Q: The target is the copper chaperone PCu(A)C from Gallaecimonas: MKYSIGFLLLASLGLAAEPLAVDGPWVRLMPPGVNMTAAYMTLRNQGDSPLTIEAVRSPEASSVMLHGYRQDGDKVRMTHLDSLTLAPHQTQVLEPGALHLMVMGLSAPLAVDKPLTLTLYFSDGRTQDILARPRSSQ

The starting binder is a nanobody, numbered sequentially like the target: QVKLEESGGGLVQAGGSLRLSCAASGRTISEYFFGWFRQTPGKERELVAAIDSDGDGTHYADSVKGRFTISRDNAKSTVYLQMNSLKPEDTAVYYCAAVSDDMDEYYWGPGTQVTVSS

A: All structures and outcomes here are computed rather than measured.

Q: What does the binder swap D104->R do in CDR3?

A: It is computed to be favorable and becomes the template, the best design so far. D104 has no stable contact, whereas arginine hydrogen-bonds to the backbone of target Q138. That bond may outweigh both the like charge of nearby target R28 and binder M103's lost packing against it.

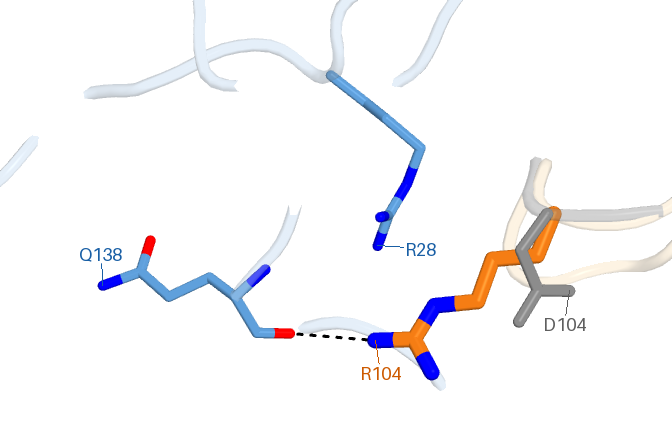
D104->R is shown near target R28 and Q138, with the old side chain gray, the new one orange and target residues blue. These views use one predicted model apiece and draw its polar contacts as dashes; the text follows the consensus of the predictions, so the two can differ.

Q: What about G57->S in CDR2?

A: It is expected to hurt, so the template stays. Glycine only grazes target H80, and the serine variant has no reliable pose from which to explain the loss.

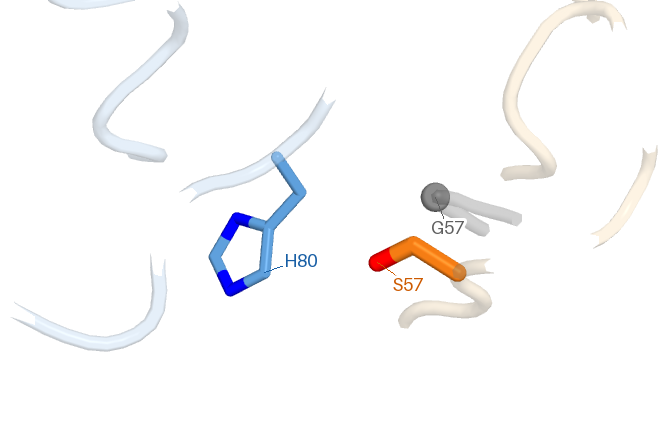
G57->S is shown beside target H80.

Q: And S53->A, in the same loop?

A: It is predicted to be tolerated, with no real change, and is not carried forward. Serine brushes target M78 and alanine packs against it, apparently adding little.

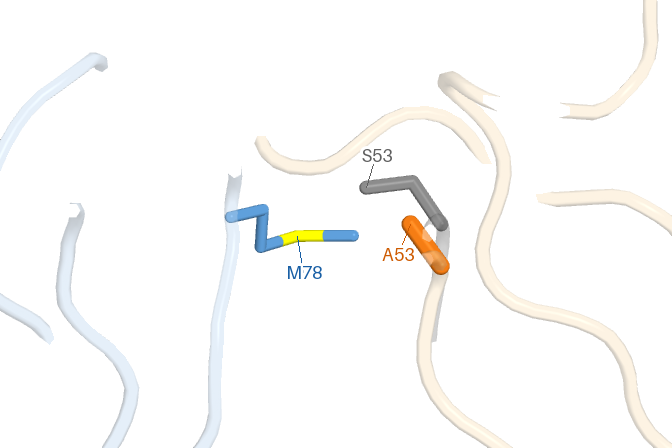
S53->A is shown beside target M78.

Q: What happens with F33->Y in CDR1 plus D52->H and G55->D in CDR2?

A: The modelled interaction gets stronger, and all three enter the template. Tyrosine keeps phenylalanine's packing against target M36, H67, M78 and M102, adds M104, and brings a hydroxyl, gaining hydrogen bonds to H67 and H100. Binder position 52 trades a hydrogen bond to target H80's backbone for packing against M78. Binder D55, where glycine had no lasting contact, rests against target T79 and H80 and hydrogen-bonds to the latter's backbone and side chain. Binder A50 also meets target M104. This trial alone cannot divide the credit.

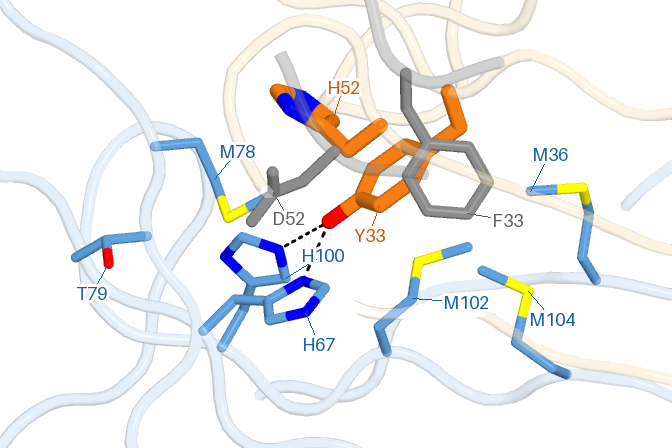
F33->Y and D52->H are shown with target M36, H67, M78, T79, H100, M102 and M104.

Q: What if H52->D restores that aspartate?

A: It comes out behind in the prediction, so histidine stays. Aspartate gives up target M78 and reclaims the H80 backbone, while binder D55 loses that bond and its packing against target T79 and H80. The two aspartates may compete for one site, a cost that a new salt bridge from binder D54 to target R70 does not seem to cover.

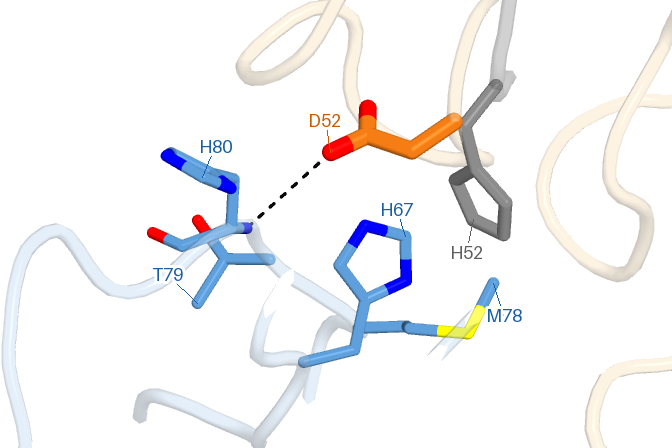
H52->D is shown with target H67, M78, T79 and H80.

Q: And restoring glycine with D55->G?

A: The modelled interaction gets much weaker, and D55 stays. Its contacts with target T79 and H80 vanish, and binder M103 loses target M36, although binder H52 gains packing and a hydrogen bond with target H67. This suggests that D55 anchors the loop to the target strand.

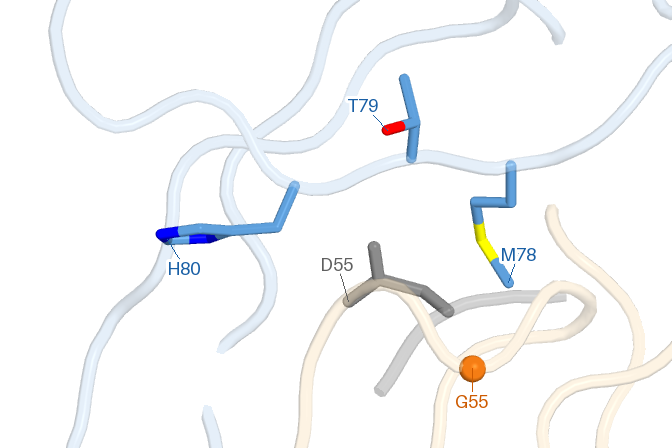
D55->G is shown with target M78, T79 and H80.

Q: How does G57->K fare?

A: It is predicted to be very damaging and is dropped. Glycine lightly touches target H80, while the lysine variant cannot be placed reliably. A long, charged side chain may fit poorly here, but no contacts confirm that.

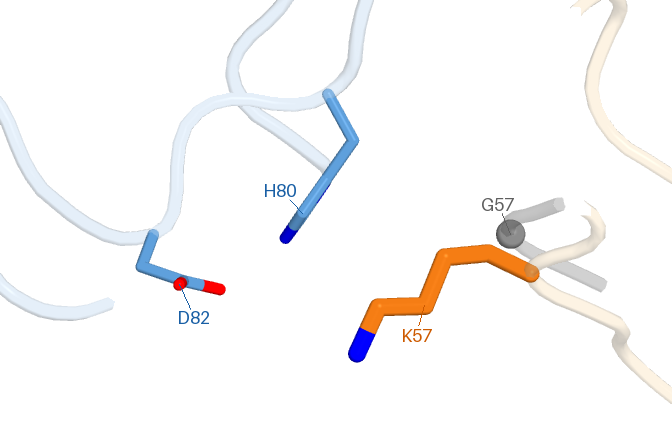
G57->K is shown near target H80 and D82.

Q: What does Y33->N do?

A: It is computed to be strongly unfavorable, so tyrosine stays. No dependable pose emerges. Asparagine can form hydrogen bonds, but is probably too small to fill the space among the target's methionines while reaching H67 and H100.

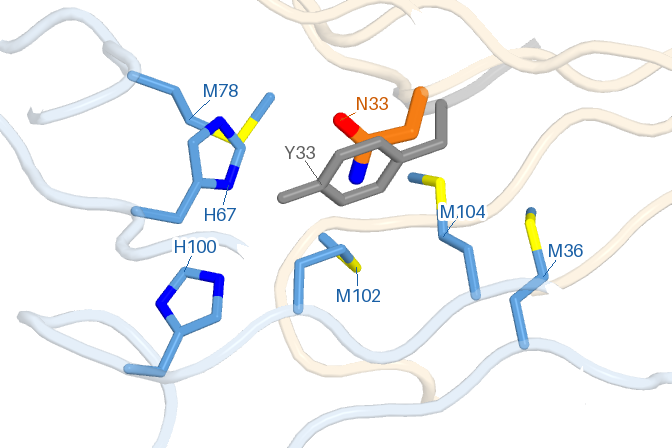
Y33->N is shown with target M36, H67, M78, H100, M102 and M104.

Q: What about D54->S in CDR2?

A: It is expected to help greatly and joins the template. Serine gives up aspartate's salt bridge to target R77 but still packs there, and its backbone hydrogen-bonds to target R70. Binder E31 now packs and forms a salt bridge with R77, and bonds to target M78's backbone, while binder Y33 loses its M78 contact. Removing one negative charge may let a better-placed one pair with the arginine.

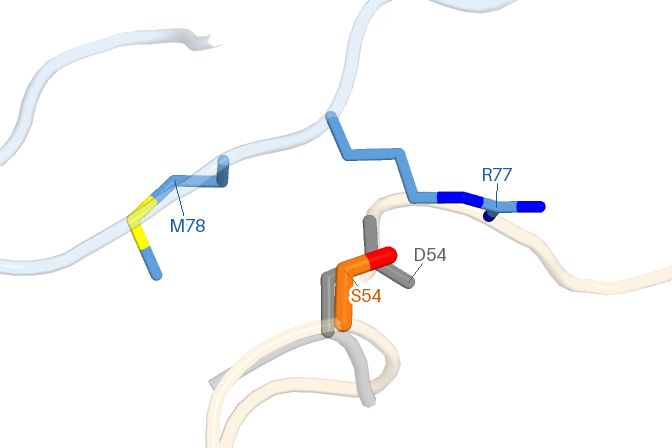
D54->S is shown with target R77 and M78.

Q: How does a trial combining S54->R with R104->W and Y106->I in CDR3 turn out?

A: It comes out far behind in the prediction, and none is kept. In the template, S54 contacts target R70 and R77, binder R104 lies near target R28, and binder Y106 packs against target M30 and P31. The variant has no trustworthy pose. Repulsion between binder R54 and target R77 is plausible, but no single swap can be blamed.

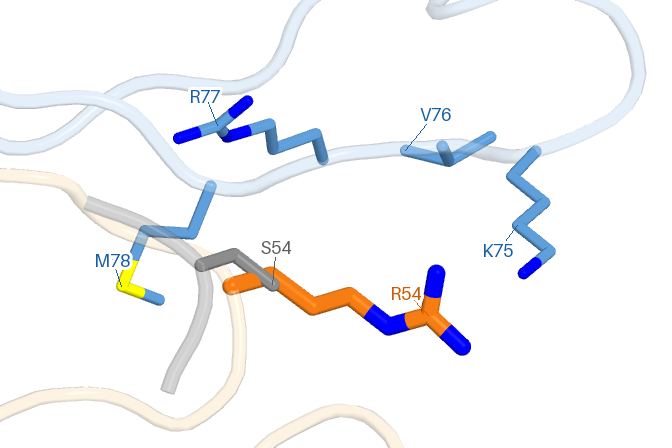
S54->R is shown with target K75, V76, R77 and M78.

Q: And M103->L in CDR3?

A: It is expected to hurt badly, so methionine stays. Methionine lies against target R28, M30, M36, T37, A38 and M102, whereas leucine keeps only T37 and A38. Both are hydrophobic, but the shorter, branched leucine probably cannot thread as far.

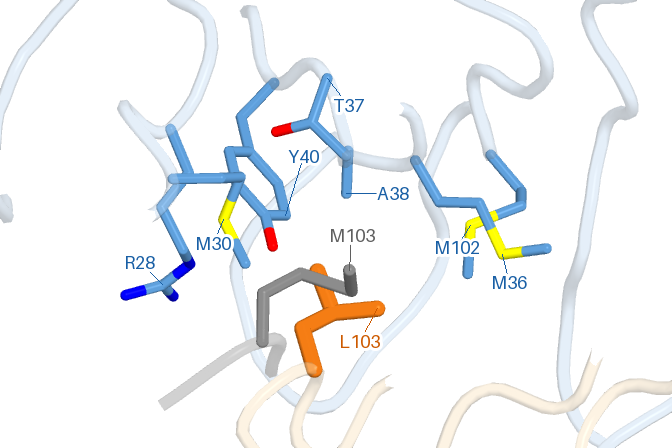
M103->L is shown with target R28, M30, M36, T37, A38, Y40 and M102.

Q: What does Y33->N do now that the template carries S54?

A: It is again predicted to be very damaging and is discarded. Here tyrosine packs against target M36, H67 and M102 and hydrogen-bonds to H67 and H100. With asparagine the pose is uncertain, consistent with a need for the ring.

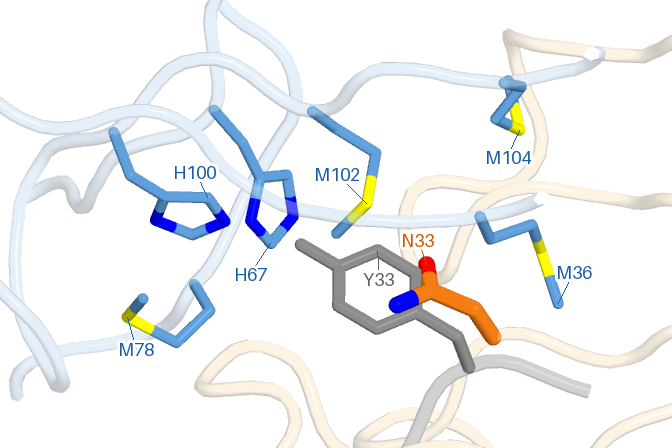
Y33->N is shown among target M36, H67, M78, H100, M102 and M104.

Q: What about S30->L in CDR1, together with S54->G and Y106->R?

A: The combination is computed to be strongly unfavorable, leaving the template unchanged. Beforehand, binder S30 skims target R77, binder S54 contacts target R70 and R77, and binder Y106 covers target M30 and P31. Afterward no pose is reliable, so the cause remains unresolved.

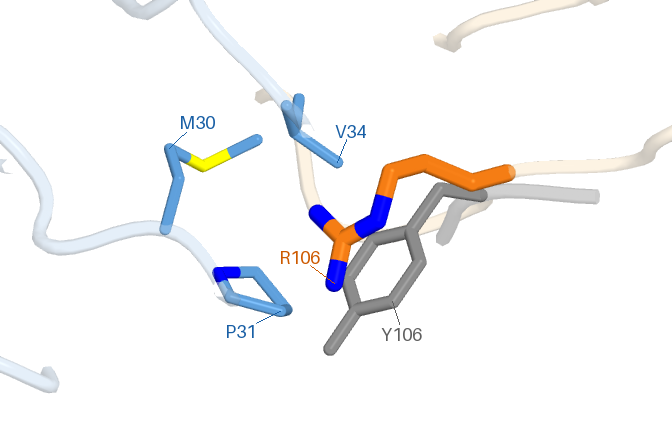
Y106->R is shown with target M30, P31 and V34.

Q: How does G57->S fare on the current template?

A: It is predicted to be advantageous and is kept. Serine packs against target H80, which glycine only grazes. Binder L47 gains contact with target M36 as binder Y33 loses it, and binder D55 loses its bond to H80's side chain. Since the same swap is unfavorable on the earlier template, the intervening changes at binder positions 33, 52, 54 and 55 may position the loop to accept it.

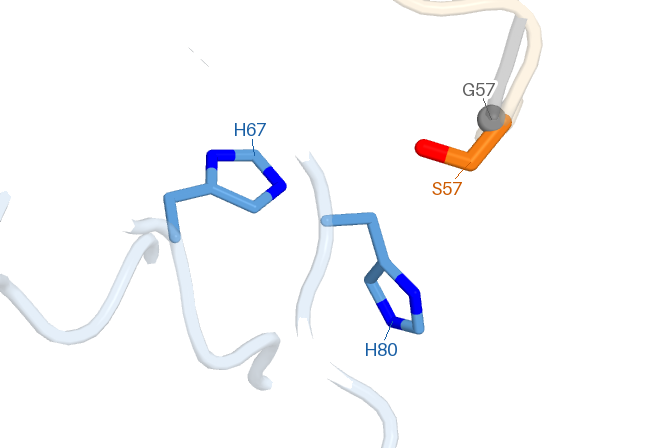
G57->S is shown with target H67 and H80.

Q: And D55->S?

A: The modelled interaction gets much weaker, so aspartate stays. It packs against target M78, T79 and H80 and hydrogen-bonds to T79 and the H80 backbone, while serine scarcely reaches them. Binder S57 gains a hydrogen bond to target H67, but binder S54 loses target R77, and binder W108 loses target G33 and V34. A small polar group seems insufficient here.

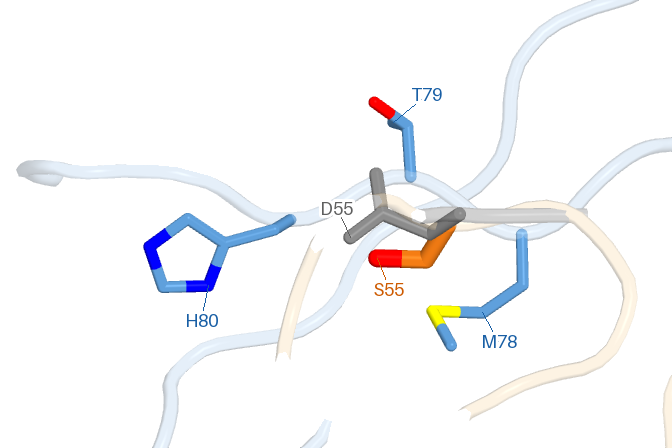
D55->S is shown with target M78, T79 and H80.

Q: Which design is best overall?

A: The one carrying F33->Y, D52->H, D54->S, G55->D, G57->S and D104->R comes out far ahead of the start in the prediction, with a confidently modelled interface: QVKLEESGGGLVQAGGSLRLSCAASGRTISEYYFGWFRQTPGKERELVAAIHSSDDSTHYADSVKGRFTISRDNAKSTVYLQMNSLKPEDTAVYYCAAVSDDMREYYWGPGTQVTVSS

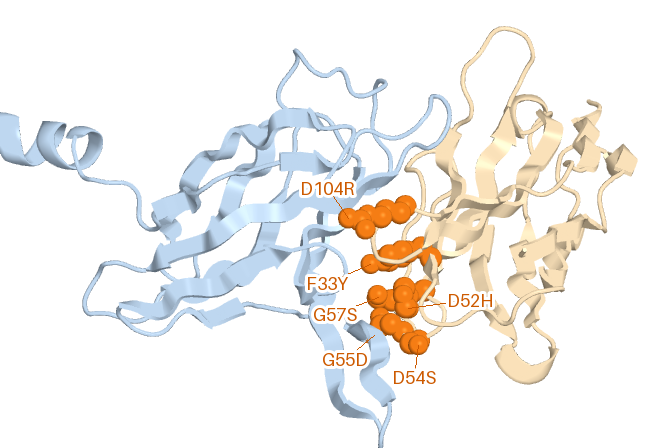
The whole final complex is shown with the target pale blue, the binder pale orange and side chains that differ from the start as orange spheres.

Q: What does this target want from a binder?

A: The predictions favor covering its methionine-rich face with a flexible methionine at binder position 103 and an aromatic ring at 33. Tyrosine there also bonds to target H67 and H100, though its advantage over phenylalanine is never isolated.

Along target R77 to H80, they favor binder aspartate at 55, histidine at 52 and serine at 54, leaving binder E31 to pair with target R77. Arginine is preferred to aspartate at binder 104, and serine at 57 is favored only in the later setting.

They disfavor binder asparagine at 33, leucine at 103, glycine or serine at 55, lysine at 57, and aspartates at 52 or 54 alongside D55.